Side-chain changes in an antibody Fv against a KEOPS Pcc1-like subunit

The starting design was an antibody Fv modelled against a Pcc1-like subunit of the KEOPS complex from Euryarchaeota. All structures and shifts in binding described here came from computation, not from experiment.

Target: MIKMDRKIKLKIYTPNKDIVYKALKMEIDSAPYKKTSTIFENNEDFLYLQISSKDLSALRGTFNSYMNWLKVIMENLDE

Starting design: VH: QVQLQESGPGLVAPSQSLSITCTVSGFSLDDSSVNWVRQPPGKGLEWLGMIIIYDIKAYNSALKSRLSISKDNSKSQVFLKMNSLHTDDTARYYCARRGGDRTDYWGQGTTLTVSS VL: DIVLTQSPASLSASVGETVTITCRASGNVNGLLAWYQQKQGKSPQLLVYSFDDLEDGVPSRFSGSGSGTQYSLKINSLQPEDFGSYYCQHEFLPPWTFGGGTKLEIK

Predicted structure:
Amino acid sequence: MIKMDRKIKLKIYTPNKDIVYKALKMEIDSAPYKKTSTIFENNEDFLYLQISSKDLSALRGTFNSYMNWLKVIMENLDE
Amino acid sequence: QVQLQESGPGLVAPSQSLSITCTVSGFSLDDSSVNWVRQPPGKGLEWLGMIIIYDIKAYNSALKSRLSISKDNSKSQVFLKMNSLHTDDTARYYCARRGGDRTDYWGQGTTLTVSS
Amino acid sequence: DIVLTQSPASLSASVGETVTITCRASGNVNGLLAWYQQKQGKSPQLLVYSFDDLEDGVPSRFSGSGSGTQYSLKINSLQPEDFGSYYCQHEFLPPWTFGGGTKLEIK
Repeated sequence: MIKMDRKIKLKIYTPNKDIVYKALKMEIDSAPYKKTSTIFENNEDFLYLQISSKDLSALRGTFNSYMNWLKVIMENLDE
Repeated sequence: QVQLQESGPGLVAPSQSLSITCTVSGFSLDDSSVNWVRQPPGKGLEWLGMIIIYDIKAYNSALKSRLSISKDNSKSQVFLKMNSLHTDDTARYYCARRGGDRTDYWGQGTTLTVSS
Repeated sequence: DIVLTQSPASLSASVGETVTITCRASGNVNGLLAWYQQKQGKSPQLLVYSFDDLEDGVPSRFSGSGSGTQYSLKINSLQPEDFGSYYCQHEFLPPWTFGGGTKLEIK
């Protein structure tokens, strides 16, 4: 059996970096996906997001969740 | 002690607008999200929308054009507004806190009747 | 939108029986599924969150299970106070829809 962690790594560039960080961090911390591990950091130039899992379906689901929250957050901020 | 309490007009005519207020205590609106849920008489629960920090909102897809959620942190209040009311909007309206990883506290609900 | 289909819509059972209510999602909800109990005329009360975590104060005869799109609430050794309606809800991709509900009657 192969138990390899697969990873998705993202750099997110936004003019609203601090707000996007705090809002998405709140949602990441509220959704404790049991089969995935998340690193989310507010770096000087971008937000860094890493999602890891041995389960590809869980990895995709967690990624889709976070992209959906980014969409919600960013749409609210462009007003 | 976390508490939520809804208040609204009770009875409203069709085509008018609704405003329901959720007054919260025991937590900060900066630290938790608030959800709105309704339940028509004898029917199931329907999620209406939510508001989180920085006034970020999400809405029920079918009702989005008629709904507006806002809050006033200084008054510890969240507001649900709905335009163009129909008799089908008759329901009990709840606000509920989502703290951390779960929706753990619900208000008692307030009944709205839309009747000609 | 993710649609949650609960079954059965209604269920009658005797005190002491074990019952299972199911909730099927039209898309993967990645374990972000909650169960609520609602007694007649009362607000919903949280039973289970994150598919299998029991809320504080909820009797251990309640348990949740599932993965992906298939979830269940099990009530062992049914008690008279367990009658009422049960709803699943996902908290994955908004909108955070509810299942249609299951009415549990005790005979």

Numbering runs sequentially along each chain rather than by an antibody scheme, and binder residues are marked heavy or light.

The Fv lay across a mostly helical face of the target. In CDR-H2, heavy Ile53, Tyr54 and Ile56 covered target Ile19, Lys22, Ala23, Met26, Ile73 and Asn76. Heavy Met50, light Pro94 and light Trp96 gathered around target Trp69, while heavy Arg98 formed a salt bridge with target Glu27. Light CDR1 and CDR2 met the target loop from Pro32 to Lys34, and light Phe92 lay between that loop and a helix. Each variant was built on the best design up to that point, called the baseline.

1. Heavy Arg98Ile, applied to the starting design, yielded a looser predicted binder. The CDR-H3 arginine had paired with target Glu27, and without it the Fv could not be placed reliably. A branched hydrocarbon is presumably a poorer neighbour for that carboxylate, though this did not show that the salt bridge itself was essential.

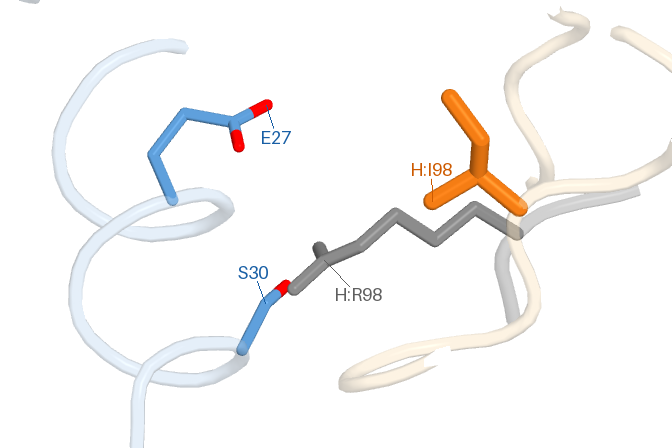
Heavy Arg98Ile near target Glu27 and Ser30, with the old side chain in gray, the new one in orange and target residues in blue. These views use one predicted model apiece and draw its polar contacts as dashes; only those that persist from model to model count as bonds in the text.

2. The heavy Tyr54Glu/light Asp53Trp variant's predicted grip was about the same as before. Heavy Glu54 gave up the tyrosine's packing on target Ile19 and Lys22, and light Trp53 only grazed target Tyr33 where the aspartate had paired with target Lys34. The Fv also sat differently, so the tie said little about what those contacts were worth in the original arrangement. The baseline stayed.

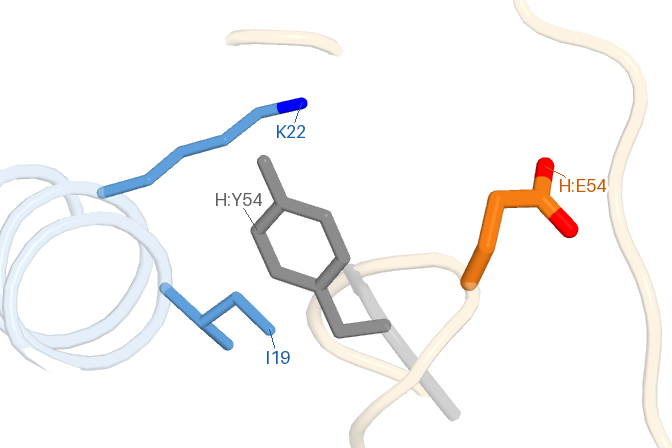
Heavy Tyr54Glu with target Ile19 and Lys22.

3. In the heavy Ile53Asp/light Phe92Leu variant, the modelled bond with the target was weaker than in the baseline. Heavy Ile53 had rested on target Ala23 and Met26, and light Phe92 on target Tyr33, Gly61 and Ser65. No dependable arrangement emerged afterwards. Putting a charge on a nonpolar patch and removing an aromatic ring were both plausible costs, but they could not be separated.

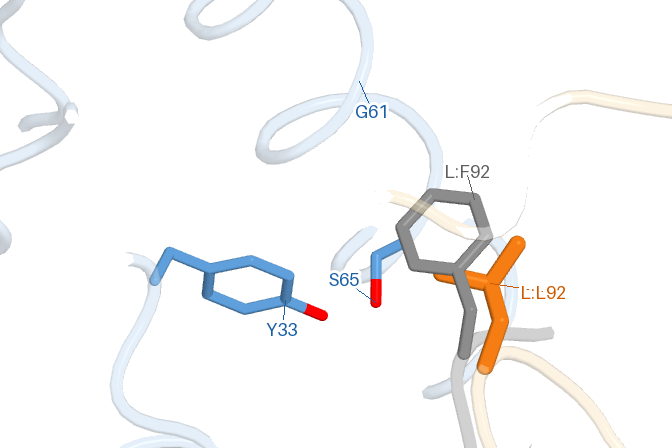
Light Phe92Leu with target Tyr33, Gly61 and Ser65.

4. Carrying heavy Ser32Pro/light Asn28His, the Fv was predicted to bind like the baseline. Heavy Ser32 had only brushed target Met26, light Asn28 had hydrogen-bonded to target Ser57, and neither replacement kept a consistent contact. Elsewhere, light Phe92 shifted from target Gly61 to Asn64 and light Pro94 reached target Val72. Light Asp52 lost its salt bridge to target Lys34, and heavy Gly100 its backbone hydrogen bond to target Ser30. Gains and losses may have cancelled, and the changes were not kept.

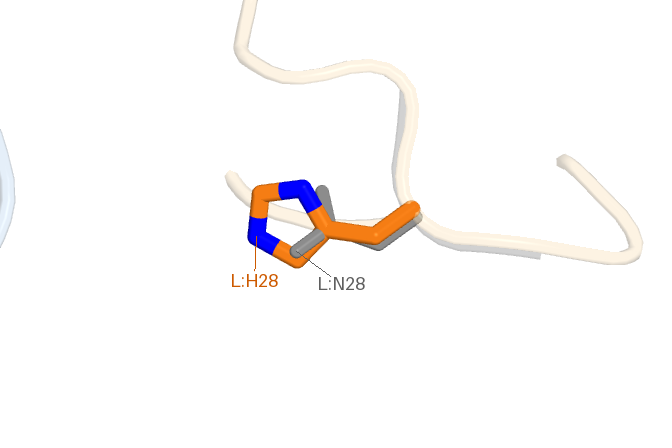
Light Asn28His, with the old binder laid onto the new pose and no target residue close enough to draw.

5. The heavy Arg98Glu/light Leu32Thr variant seemed, in the prediction, to bind less strongly than the baseline. Heavy Glu98 no longer engaged target Glu27, as one would expect of like charges. Light Thr32 touched target Pro32 and Tyr33 where leucine had touched Ala31 and Tyr33, and light Ser50 also reached target Pro32. Given variant 1, losing the arginine was the likelier cause, although the threonine was never tried alone.

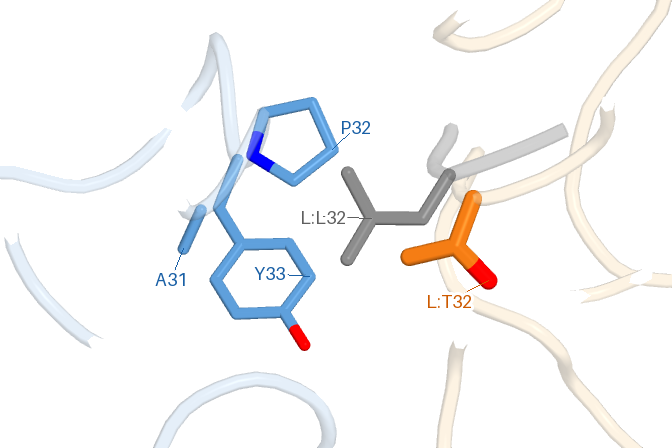
Light Leu32Thr with target Ala31, Pro32 and Tyr33.

6. After heavy Tyr54Arg/Ile56Arg, the computed affinity was far lower. These CDR-H2 residues had covered target Ile19 and Lys22, and target Ile73 and Asn76, respectively. With both replaced, the complex had no well-defined geometry. Long cationic side chains probably suited this partly hydrophobic surface poorly, especially with a target lysine already there.

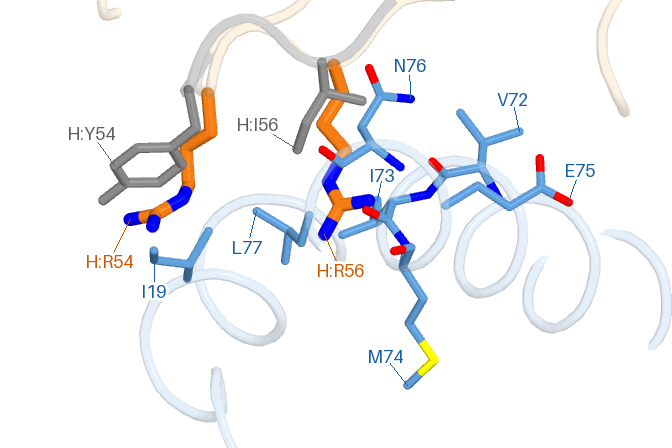
Heavy Ile56Arg and Tyr54Arg, laid onto the earlier design's pose, with target Ile19 and the stretch from Val72 to Leu77.

7. Heavy Asp55Val/Ile56Leu yielded a much looser predicted binder. Heavy Asp55 had been at the fringe of target Asn76, while heavy Ile56 had sat against target Ile73 and Asn76. The variant's position on the target was uncertain. Leucine is about as hydrophobic as isoleucine but branches farther from the backbone, so shape may have mattered, or the valine may have disturbed the loop.

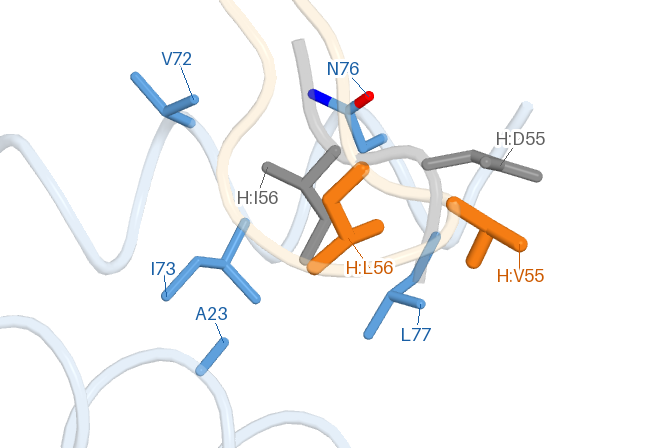
Heavy Ile56Leu and Asp55Val with target Ala23, Val72, Ile73, Asn76 and Leu77.

8. The heavy Ile56Asn variant's predicted grip was far looser than before, and again the Fv found no convincing placement. This change came alone, so it showed directly that the position was sensitive. A polar amide probably could not replace isoleucine's close nonpolar fit against target Ile73, and the same loss of fit could account for variants 6 and 7.

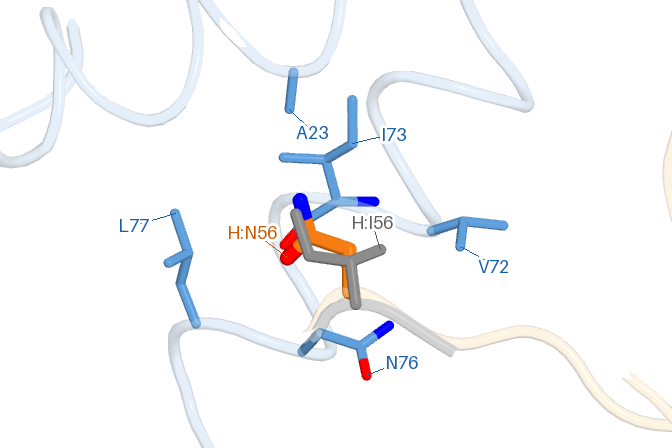
Heavy Ile56Asn with target Ala23, Val72, Ile73, Asn76 and Leu77.

9. In the heavy Ser32Leu variant, the modelled bond was about as strong as in the baseline. The larger side chain did not turn serine's glancing touch on target Met26 into lasting packing. Light Phe92 again moved from target Gly61 to Asn64, while light Asn30 and Pro94 slipped off target Tyr33 and Trp69, respectively. As with proline, this CDR-H1 site appeared tolerant but unproductive, so the starting design remained the baseline.

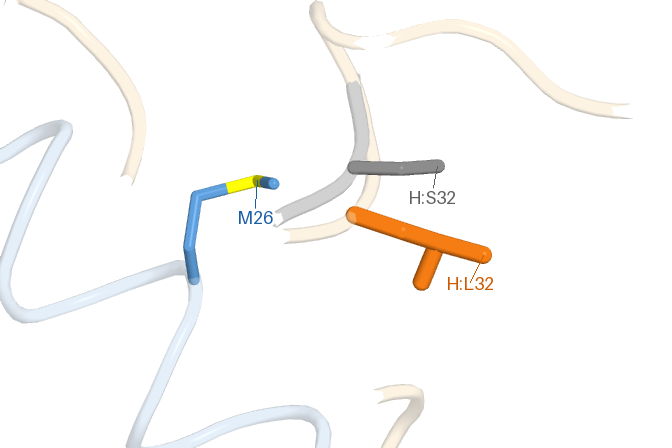
Heavy Ser32Leu with target Met26.

10. Carrying heavy Met50Leu/light Leu32Asp, the Fv was predicted to bind better than the baseline. Heavy Leu50 kept methionine's contact with target Trp69. Light Asp32 traded target Ala31 for Pro32, stayed against target Tyr33 and added a hydrogen bond to it, while light Ser50 also settled on target Pro32. A less flexible side chain beside the tryptophan or a better fit to the loop could have helped, and neither was isolated. Both changes entered the baseline.

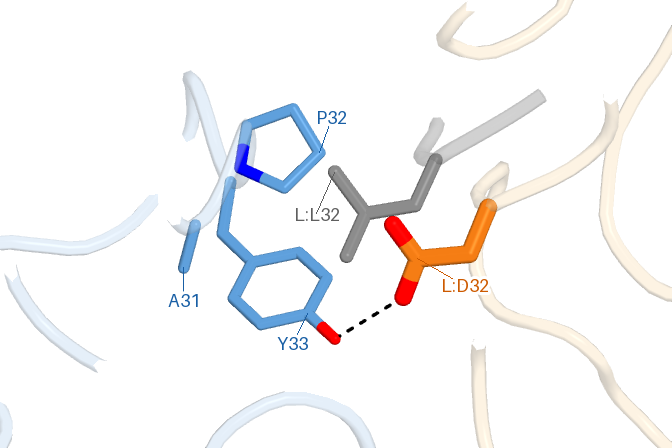
Light Leu32Asp with target Ala31, Pro32 and Tyr33.

11. The light Phe92Tyr variant appeared, in the model, to bind more strongly than the baseline. The CDR-L3 ring still lay on target Tyr33, Gly61 and Ser65, and the tyrosine now hydrogen-bonded to the Gly61 backbone. Glycine leaves a helix backbone relatively exposed, so the added hydroxyl probably found a partner at no cost to packing. Heavy Gly100 lost its hydrogen bond to target Ser30, evidently an affordable loss. The tyrosine was carried forward.

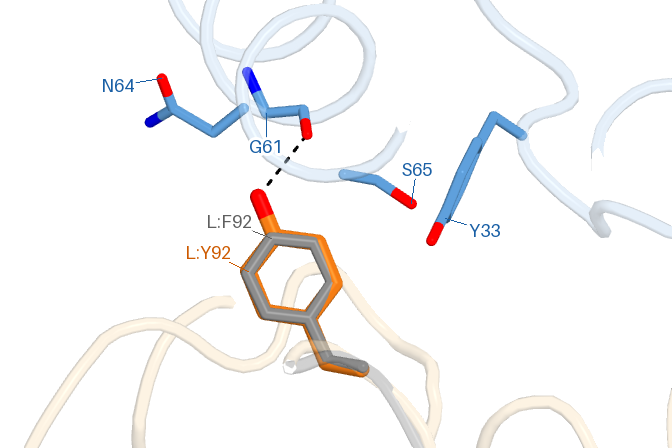
Light Phe92Tyr with target Tyr33, Gly61, Asn64 and Ser65.

12. After heavy Tyr54Trp/Gly100Ala, the predicted affinity was far lower. Heavy Trp54 still covered target Ile19 and Lys22, and heavy Ala100, like the glycine, only skimmed target Ser30. Light Asp32 lost its hydrogen bond to target Tyr33, while light Leu93 reached target Ser65. These small differences did not explain so large a drop. The bulkier ring or a restricted CDR-H3 backbone were possible causes.

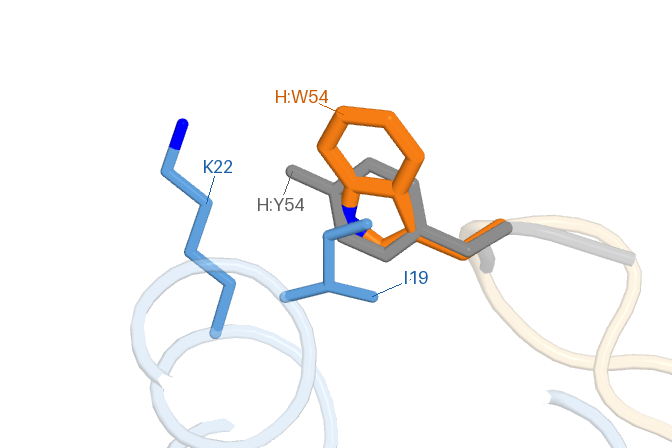
Heavy Tyr54Trp with target Ile19 and Lys22.

13. Heavy Asp55Glu/Ala58Gln yielded a looser predicted binder. Heavy Glu55 remained marginal to target Asn76, and heavy Gln58 packed against target Val72, which alanine had hardly reached. However, light Pro94 came away from target Trp69. The added length may have bought a peripheral contact at the expense of a central one.

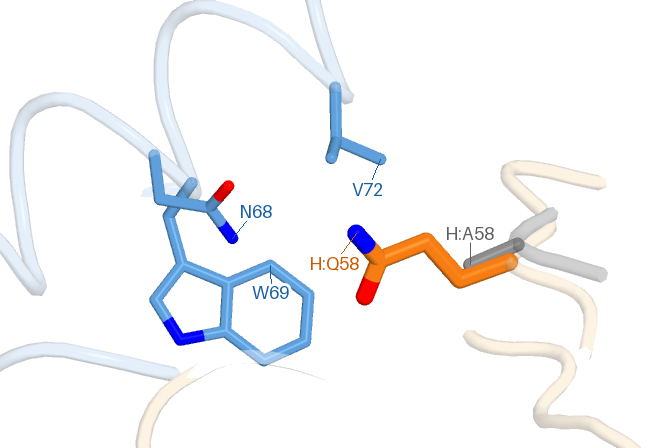
Heavy Ala58Gln with target Asn68, Trp69 and Val72.

14. The heavy Ile56Leu/light Tyr92Ser variant's computed grip was far looser than before. Heavy Leu56 kept target Ile73 and Asn76 and even reached Leu77. Light Ser92 lost the ring's packing and the hydrogen bond to target Gly61, making only faint contact with target Ser65 and Trp69. Light Asp32 also let go of target Tyr33. Losing the ring was the more visible damage, but leucine had also featured in variant 7 and could not be cleared.

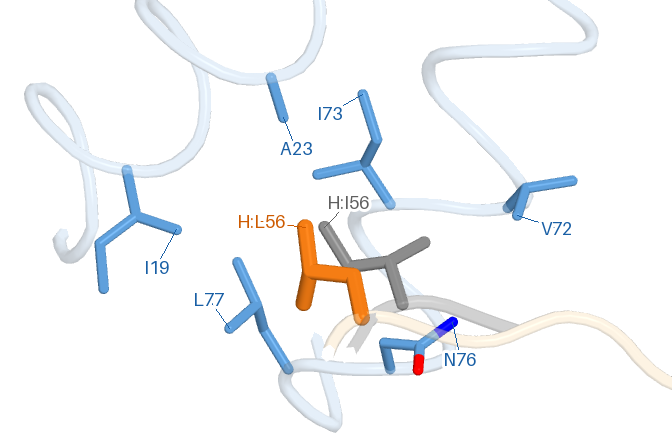
Heavy Ile56Leu with target Ile19, Ala23, Val72, Ile73, Asn76 and Leu77.

15. In the light Asp32Ala/Glu55Leu variant, the predicted bond was stronger than in the baseline. Light Ala32 kept target Pro32 but gave up both packing and hydrogen bonding with target Tyr33. Light position 55 made no regular contact before or after. Nearby, light Asn30 hydrogen-bonded to target Thr62, and the light Ser50 backbone to target Lys34. Heavy Ile52 met target Glu27, while heavy Arg98 lost its salt bridge there and heavy Ile53 left target Lys22. So neither that bridge nor the aspartate's hydrogen bond was indispensable. A smaller residue may have let the loop settle closer, though removing charge at light 55 could also have contributed. This became the baseline.

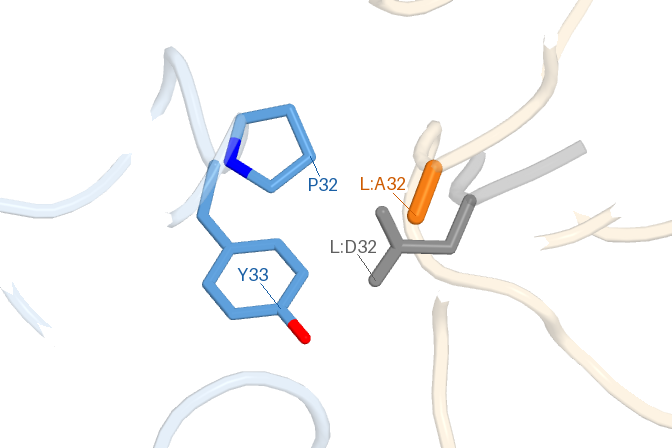
Light Asp32Ala with target Pro32 and Tyr33.

16. Carrying heavy Ile52Lys/light Pro94Tyr, the Fv was predicted to bind worse than the baseline. Heavy Lys52 added a salt bridge to the existing contact with target Glu27. Light Tyr94 kept target Trp69, reached Val72 and hydrogen-bonded to target Glu27 and Asn68. Heavy Asp101 and light Tyr92 also gained contacts, but heavy Leu50 and light Trp96 both left target Trp69, and light Ser50 lost its bond to target Lys34. The new polar contacts apparently did not repay the disruption around the tryptophan.

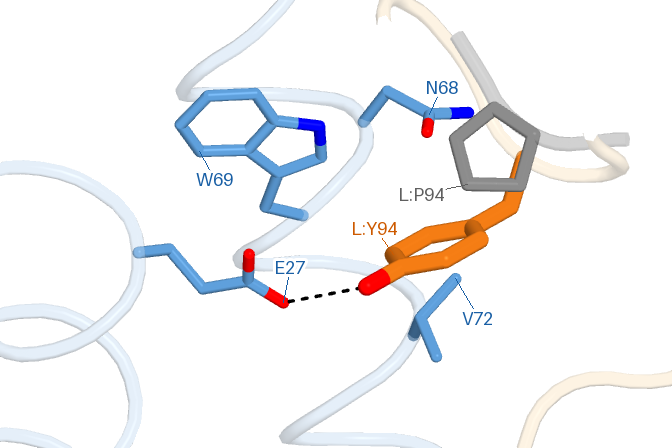
Light Pro94Tyr with target Glu27, Asn68, Trp69 and Val72.

17. The heavy Tyr54Asp variant seemed, by prediction, to bind less strongly than the baseline. Aspartate still touched target Ile19 and replaced packing on target Lys22 with a salt bridge, while light Ser50 gained a hydrogen bond to the target Pro32 backbone. In this arrangement, an exposed ion pair was probably worth less than a ring lying across the isoleucine and the lysine's aliphatic stem.

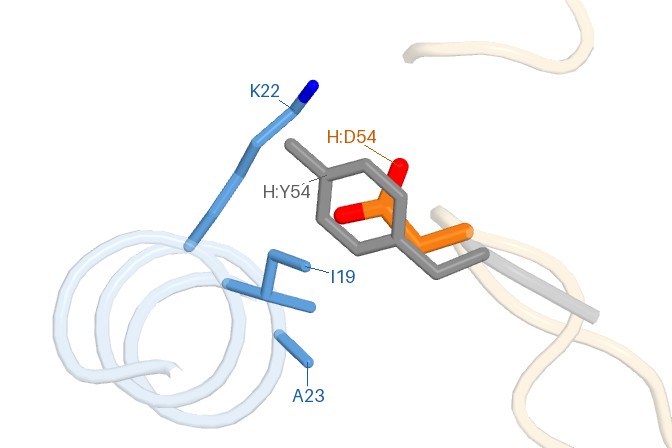
Heavy Tyr54Asp with target Ile19, Lys22 and Ala23.

The best design overall was variant 15, which differed from the start by heavy Met50Leu and light Leu32Ala/Glu55Leu/Phe92Tyr. It was predicted to bind far better than the starting design, with a confidently modelled interface.

Final design: VH: QVQLQESGPGLVAPSQSLSITCTVSGFSLDDSSVNWVRQPPGKGLEWLGLIIIYDIKAYNSALKSRLSISKDNSKSQVFLKMNSLHTDDTARYYCARRGGDRTDYWGQGTTLTVSS VL: DIVLTQSPASLSASVGETVTITCRASGNVNGALAWYQQKQGKSPQLLVYSFDDLLDGVPSRFSGSGSGTQYSLKINSLQPEDFGSYYCQHEYLPPWTFGGGTKLEIK

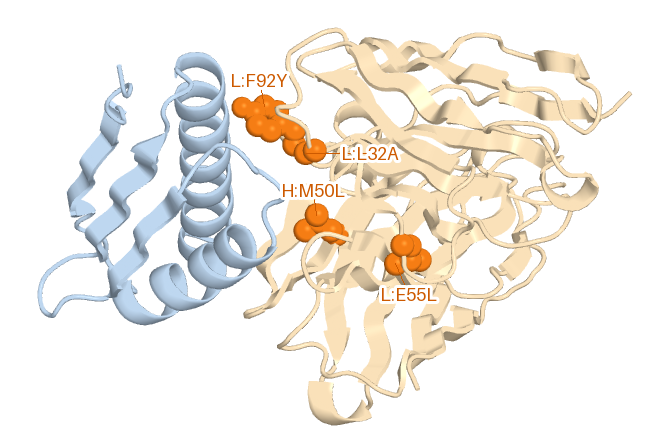
The whole final complex, with the target in pale blue, the binder in pale orange and side chains that differ from the start as orange spheres.

For this target, the predictions favored well-fitted nonpolar cover on the helices: isoleucine at heavy 56 against target Ile73, isoleucine at heavy 53 over target Ala23 and Met26, and tyrosine at heavy 54 across target Ile19 and Lys22. They favored keeping heavy Leu50, light Pro94 and light Trp96 together around target Trp69. The clearest single gain was tyrosine at light 92, which combined ring packing with a hydrogen bond to the target Gly61 backbone.

At the target loop, the favored design had a small residue at light 32 beside target Pro32 and aspartates at light 52 and 53 facing target Lys34. Arginine remained preferable at heavy 98, even without a lasting salt bridge. The predictions argued against replacing heavy Ile56, putting charges on the CDR-H2 packing positions, removing the ring at light 92, or adding bulk that loosened the packing around target Trp69, even when it brought new contacts.